Client: The target is a PsbP C-terminal domain-containing protein from Mesangiospermae.

Target sequence: MESFGKVEEFAETLVSGLDRSWQRPAGVAAKLISCKSSNGFYNIEYTLQKPGESCRHIFSKIGMANNGYYNRLFTVTGQFMEEETDKYSSSVQKTVSSFKFT

Starting nanobody, numbered sequentially along the chain: QVQLQESGGGLVQAGGSLRLSCAASGSDFFILGMGWYRQAPGKQRELVAAINDKGGPNYANSVKGRFTISRDNAANTVYLQMNSLKPEDTAVYYCNVFALDEDYHFNMYWGQGTQVTVSS

A model of the two together, with the target as the first chain:
Amino acid sequence: MESFGKVEEFAETLVSGLDRSWQRPAGVAAKLISCKSSNGFYNIEYTLQKPGESCRHIFSKIGMANNGYYNRLFTVTGQFMEEETDKYSSSVQKTVSSFKFT
Amino acid sequence: QVQLQESGGGLVQAGGSLRLSCAASGSDFFILGMGWYRQAPGKQRELVAAINDKGGPNYANSVKGRFTISRDNAANTVYLQMNSLKPEDTAVYYCNVFALDEDYHFNMYWGQGTQVTVSS
């Protein structure tokens, strides 16, 4: 993952590139919640909200594995709507963070 | 789906120059990074250079000072200027794009590869 820069720079690139809340008419609003690099994975938590829709909360775990000749990308992403946070946040986060290379 | 169009490879004598280009096209994707990898026969594919969406470059040590990566964001095109070429630079060069698709999945896309051959 280091080939993509530090996790903070990666996460800011992702979120700032997705955010269109400044446009007229407004596009999607994107906000970074947290980011962490751990065990060769980037773990990114952010929100997206399209105008007129509920806010979506997203957990992504991103890593690369070398197969002896080149790197392959592996990702796991879990999502839920913010009004469902009490119901789903813990289980989605646990599912995404349990992903490991085998 | 991202489609990659590579160009600029070929045969060149040592000390010469080549410029590789790769244009990315397709619907509903956000490019997080673009770059070049190379693979010589019997060796692992290795990073040559990568560039993020803000123009921050990253180079393999073996090419620093000789190769320059650049990007035209409006054209979704990445370039590799290769100067002072050496026989050990001989390889198939692959364009690489790291992107987020419309369903918010991260993907890596690869070109078909272009042969660069540096004769002594």
């Amino acid at each position: 993952m280091e080939s993509f820069g530090k996790v903070e720079e990666f996460a800011e690139t992702l979120v700032s590139g997705l955010d269109r809340s400044w446009q007229r008419p407004a596009g999607v609003a994107a906000k970074l919640i947290s980011c962490k690099s751990s065990n060769g994975f980037y773990n990114i938590e952010y929100t997206l909200q399209k105008p007129g829709e509920s806010c979506r909360h997203i957990f992504s775990k991103i890593g690369m594995a070398n197969n002896g000749y080149y790197n392959r990308l592996f990702t796991v992403t879990g999502q839920f709507m913010e009004e469902e946070t009490d119901k789903y946040s813990s289980s989605v986060q646990k599912t995404v963070s349990s992903f490991k290379f085998t | 789906q991202v489609q990659l169009q590579e160009s600029g490879g070929g045969l060149v004598q040592a000390g010469g120059s080549l410029r590789l280009s790769c244009a990315a096209s397709g619907s509903d994707f956000f490019i997080l990074g673009m770059g070049w990898y190379r693979q010589a026969p019997g060796k692992q594919r290795e990073l040559v250079a990568a560039i993020n969406d803000k123009g921050g470059p990253n180079y393999a040590n073996s090419v620093k000072g000789r190769f320059t990566i650049s990007r035209d964001n409006a054209a979704n095109t990445v370039y590799l200027q290769m100067n002072s070429l050496k026989p050990e630079d001989t390889a198939v060069y692959y364009c690489n794009v790291f992107a987020l698709d419309e369903d918010y999945h991260f993907n890596m896309y690869w070109g078909q590869g272009t042969q660069v051959t540096v004769s002594s």

Consultant: All structures and outcomes here are computed predictions, untested by experiment.

Client: What does F106N/N107H do to the nanobody?

Consultant: In CDR3, Phe106 rests against the target's Phe10, Leu14, Ile62 and Thr75, while Asn107 grazes its Leu73. The pair comes out behind the starting design in the prediction. The variant cannot be placed reliably, but a small polar amide probably suits that greasy patch poorly.

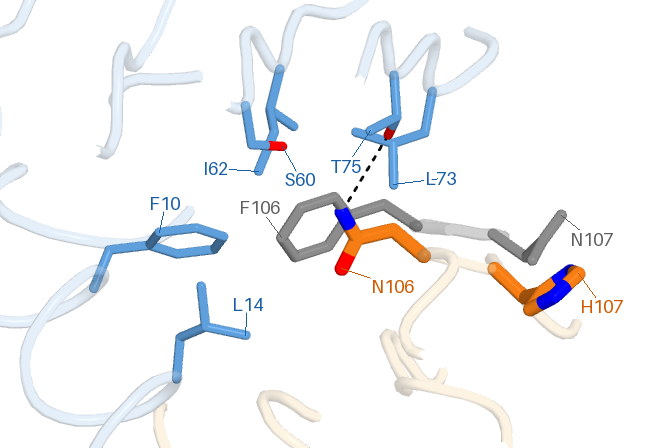
F106N/N107H is shown with old side chains in gray, new ones in orange and target residues, including Phe10, Leu14, Ile62 and Leu73, in blue. The close-ups each come from a single predicted structure, whose polar contacts are dashed; only those that persist from model to model count as bonds in the text.

Client: And F98W/M108R?

Consultant: Both are in CDR3. Phe98 touches the target's Phe4, Phe10 and Leu73, and Met108 its Met64 and Leu73. Predicted affinity decreases, and no dependable binding geometry emerges. Either extra bulk or a charge among nonpolar groups could be responsible.

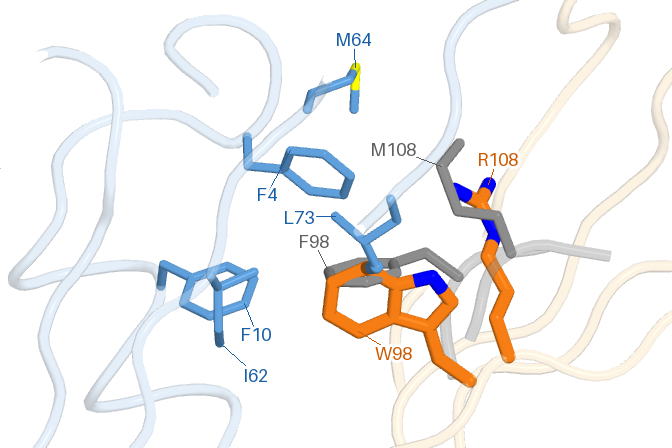
F98W/M108R is shown with target Phe4, Phe10, Met64 and Leu73.

Client: What about L100F?

Consultant: Leu100, also in CDR3, meets the target's Leu14 and Leu18. The mutation is predicted to be harmful. Its contacts are uncertain, though a rigid ring may fit between those leucines less well than an aliphatic chain.

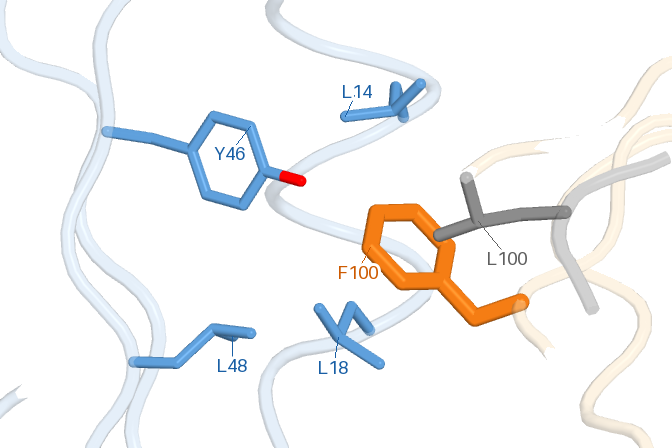
L100F appears beside target Leu14, Leu18, Tyr46 and Leu48.

Client: How does L32R/L100A fare?

Consultant: Leu32 in CDR1 lies against the target's Phe10 and Leu14, and Leu100 against its Leu14 and Leu18. This is predicted to destabilize the complex, so the starting design remains the best design so far. Without a reliable placement, I can only infer that adding charge and trimming a side chain sacrifice hydrophobic contact.

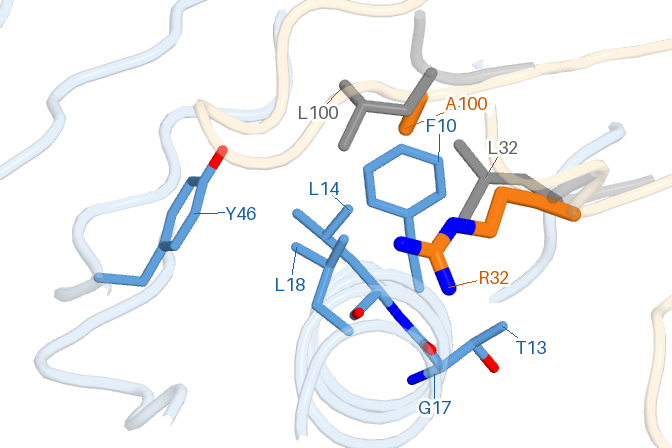
L32R/L100A is overlaid on the earlier design's pose, near target Phe10, Leu14 and Leu18.

Client: What happens with G33L/D53S?

Consultant: Gly33 in CDR1 has no consistent contact, and Asp53 in CDR2 touches the target's Thr13. Predicted affinity increases, and both mutations are carried forward. Leu33 reaches target Phe4, while Ser53 only brushes Thr13. Hydrogen bonds also appear from the binder's Tyr37, Gln39 and Lys54 to the target's Ser3, Tyr69 backbone and Ser16, respectively. Leucine may fill an empty space, but the trial does not separate the two mutations.

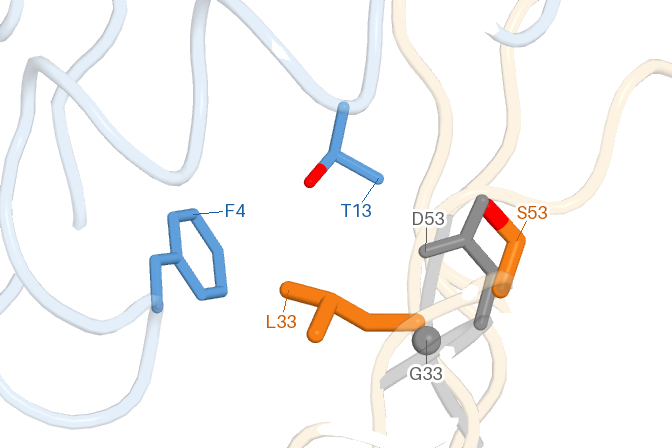
G33L/D53S is shown with target Phe4 and Thr13.

Client: On that background, what does F30R/K54S do?

Consultant: Phe30 in CDR1 covers the target's Gly17 and Leu18. Lys54 in CDR2 touches its Thr13 and hydrogen-bonds to its Ser16. The pair is predicted to be severely damaging. No trustworthy arrangement emerges; removing contacts from both loops at once may explain the size of the loss.

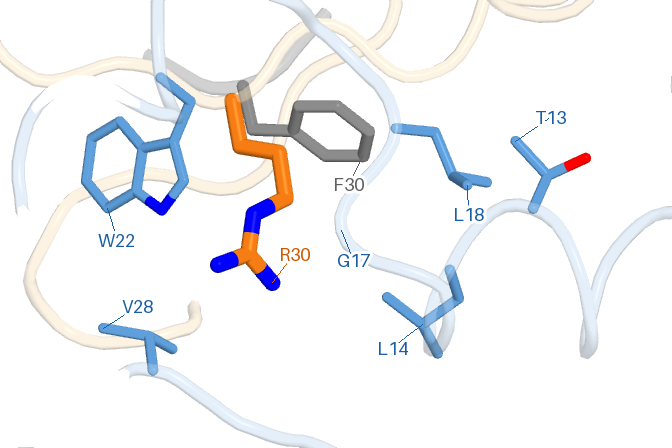
F30R is shown near target Thr13, Leu14, Gly17 and Leu18.

Client: And F98N?

Consultant: Phe98 sits among the target's Phe4, Phe10 and Leu73. In the prediction, the variant comes out behind the best design so far. Its position is unresolved, but asparagine would probably lack hydrogen-bond partners in this nonpolar cluster.

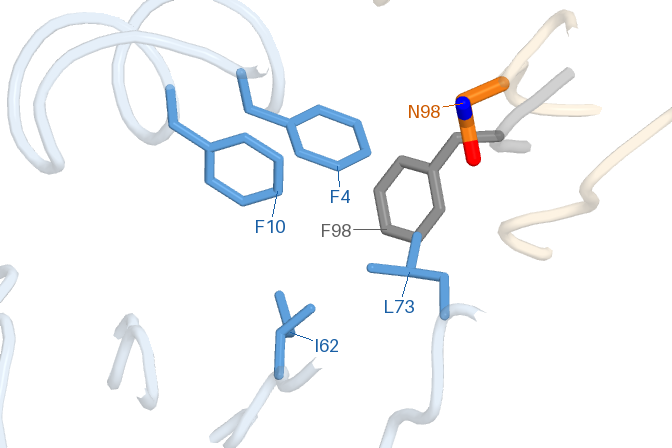
F98N appears with target Phe4, Phe10, Ile62 and Leu73.

Client: What about L33F?

Consultant: Leu33 contacts the target's Phe4. Phenylalanine is predicted to be tolerated, with no clear gain, so leucine stays. The ring also reaches target Phe10, and binder Leu32 picks up target Thr13. However, hydrogen bonds from the binder's Tyr37 and Asn58 to the target's Ser3 and Glu2 backbone disappear, so gains and losses may cancel.

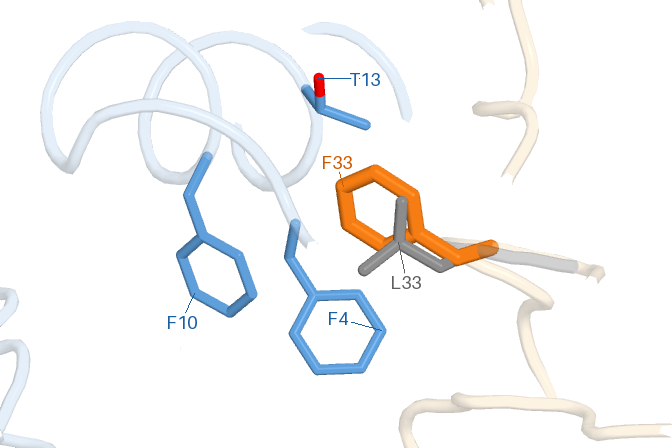
L33F is shown beside target Phe4, Phe10 and Thr13.

Client: How does F30M do?

Consultant: Phe30 lies over the target's Gly17 and Leu18. With methionine, predicted affinity decreases. Met30 keeps those neighbors and adds target Leu14, yet the binder's Tyr37, Lys54 and Asn58 lose their hydrogen bonds. A flat ring may seat against glycine more steadily than a flexible chain does.

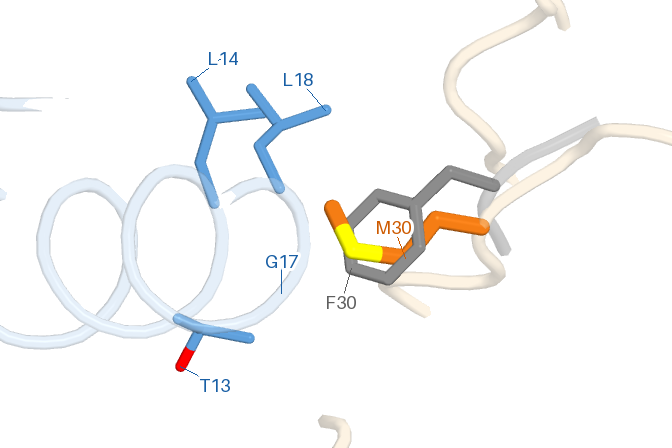
F30M appears with target Thr13, Leu14, Gly17 and Leu18.

Client: What does L33F/F106Y give?

Consultant: Leu33 touches the target's Phe4, and Phe106 its Phe10, Leu14, Ile62 and Thr75. The pair is predicted to be harmless but no better, and is not kept. Phe33 adds target Phe10, and Tyr106 retains the old contacts while adding target Ser60. The binder's Tyr37 and Asn58 again lose hydrogen bonds. Tyrosine probably passes because it preserves the six-membered ring.

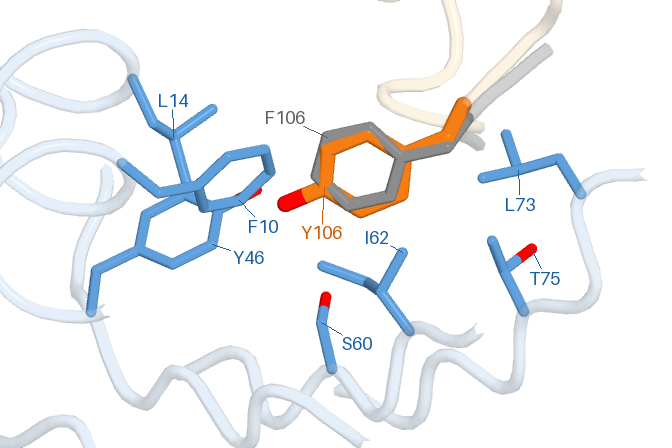
F106Y is shown among target Phe10, Leu14, Ser60, Ile62 and Thr75.

Client: And K54R/L100I?

Consultant: Lys54 meets the target's Thr13 and Ser16, while Leu100 at this stage touches its Leu18. The pair is predicted to stabilize the complex and joins the best design so far. Arg54 forms salt bridges with target Glu9 and Glu12 and hydrogen-bonds to Thr13. Ile100 spans target Leu14 and Leu18, and binder Asn52 gains a hydrogen bond to target Glu9. Arginine's broad charged tip plausibly suits glutamates a helical turn apart, although isoleucine may contribute too.

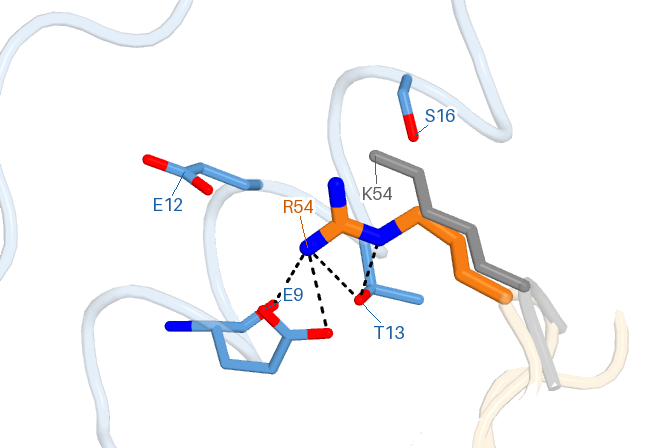
K54R is shown with target Glu9, Glu12, Thr13 and Ser16.

Client: What happens with Y104V/F106W?

Consultant: Tyr104 in CDR3 leans on the target's Leu18 and Leu48, and Phe106 on its Leu14, Ile62 and Thr75. The variant comes out far behind in the prediction. Val104 only skims the target's strands. Trp106 reaches additional residues, but the binder shifts and its Tyr37 loses the bond to target Ser3. Valine may be too short, tryptophan too bulky, or both.

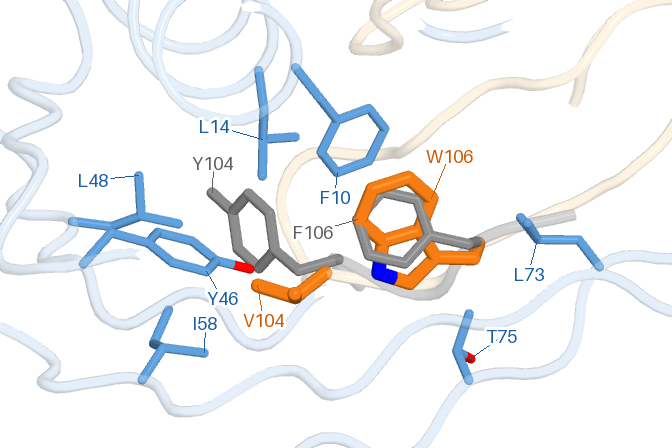
Y104V/F106W appears near target Phe10, Leu14, Leu48, Leu73 and Thr75.

Client: What about F30E/F106L?

Consultant: Phe30 covers the target's Gly17, and Phe106 meets its Leu14, Ile62 and Thr75. Predicted affinity decreases sharply. Glu30 forms a salt bridge with target Arg20, and Leu106 keeps target Leu14 and Ile62, with a backbone hydrogen bond to Thr75. But the binder moves, and its Leu33 leaves target Phe4. The new polar contacts apparently cannot make up for the lost rings.

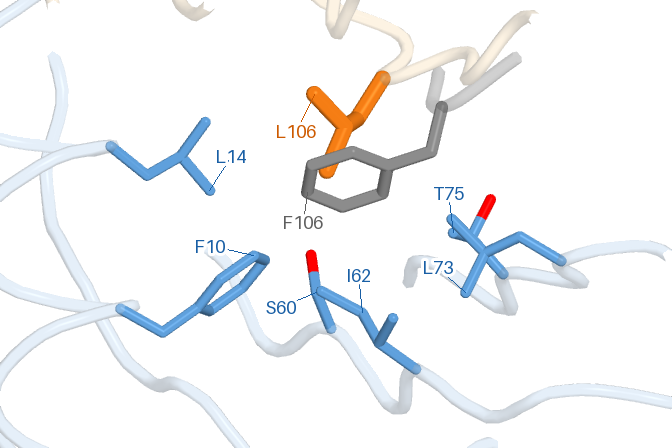
F106L is shown with target Phe10, Leu14, Ile62 and Thr75.

Client: How does N52R/I100L fare?

Consultant: Asn52 in CDR2 hydrogen-bonds to the target's Glu9 and touches its Thr13, while Ile100 contacts its Leu14 and Leu18. This is predicted to be very harmful. Leu100 keeps the same partners, but Arg52 makes only glancing contact, and binder Arg54 loses its salt bridge to Glu9. A second arginine may crowd or repel the first, though its effect is not isolated.

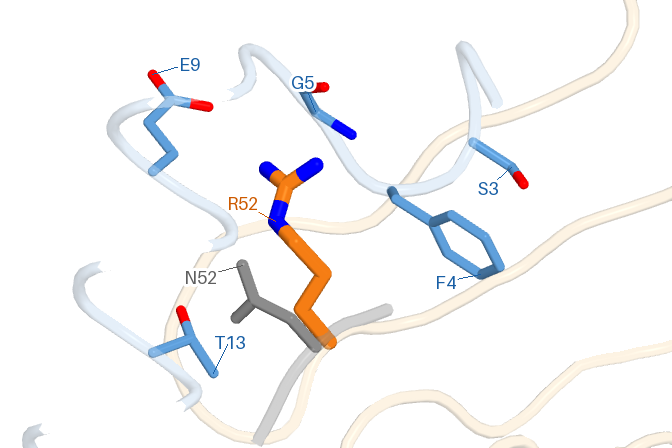
N52R appears beside target Ser3, Phe4, Gly5, Glu9 and Thr13.

Client: And F98L?

Consultant: Phe98 still touches the target's Phe4, Phe10 and Leu73. Leucine is predicted to be advantageous and is kept. It holds those contacts and adds target Ile62. Binder Leu32 regains target Phe10, although Phe106 and Met108 let go of target Thr75 and Phe4, respectively. A smaller side chain that remains hydrophobic probably settles more easily into this cluster.

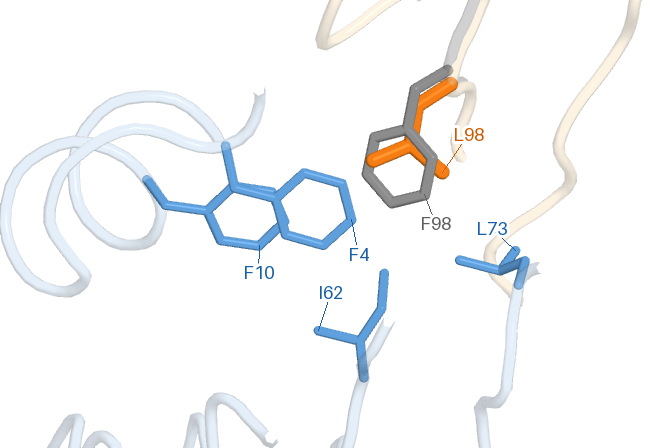
F98L is shown among target Phe4, Phe10, Ile62 and Leu73.

Client: What does L98Y/F106I do?

Consultant: Leu98 contacts the target's Phe4, Phe10, Ile62 and Leu73, and Phe106 its Phe10, Leu14 and Ile62. The pair is predicted to destabilize the complex greatly and is dropped. Tyr98 hydrogen-bonds to the backbone of target Asn71, the binder shifts, and both positions lose Phe10 and Ile62. The altered shapes likely disrupt the hydrophobic center.

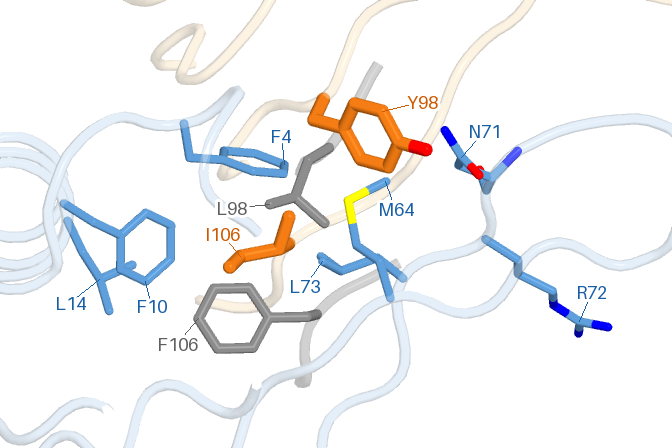
L98Y/F106I appears with target Phe4, Phe10, Leu14, Asn71 and Leu73.

Client: Which design is best overall?

Consultant: The one carrying G33L/D53S/K54R/F98L/L100I. It comes out far ahead of the start in the prediction, with a confidently modelled interface.

Final sequence: QVQLQESGGGLVQAGGSLRLSCAASGSDFFILLMGWYRQAPGKQRELVAAINSRGGPNYANSVKGRFTISRDNAANTVYLQMNSLKPEDTAVYYCNVLAIDEDYHFNMYWGQGTQVTVSS

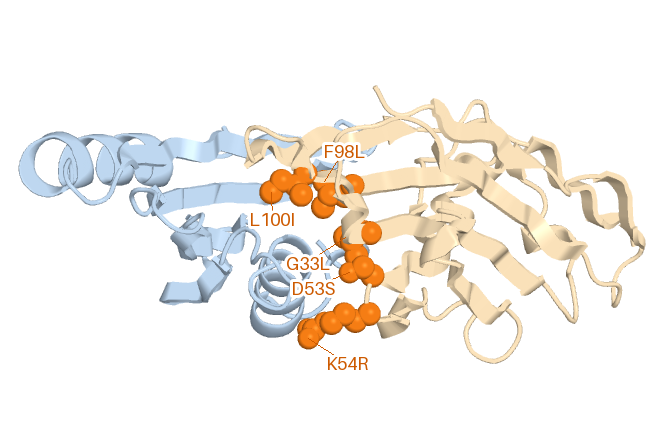
The whole final complex shows the target in pale blue and the binder in pale orange, with side chains that differ from the start as orange spheres.

Client: What does this target want from a binder?

Consultant: The predictions favor well-fitted hydrophobic side chains over the target's Phe4, Phe10, Leu14, Leu18, Ile62 and Leu73. On the binder, that means leucine at 32 and 98, leucine or phenylalanine at 33, an aliphatic residue such as isoleucine at 100, and methionine at 108. They also favor keeping the rings of Phe30 and Tyr104, with phenylalanine or tyrosine at 106.

At the polar edge, they favor binder Asn52 and Arg54 facing the target's Glu9, Glu12 and Thr13, while framework Tyr37 and Gln39 hydrogen-bond to its Ser3 and Tyr69 backbone.

They disfavor charged or small polar residues in the hydrophobic center, rings at binder positions 98 and 100, and arginine at 52. The preferences at 30, 33, 98 and 100 have support from single mutations, while the rest depend on paired changes or contacts alone. A new salt bridge or hydrogen bond is no sign of predicted improvement when the binder shifts and loses its existing packing.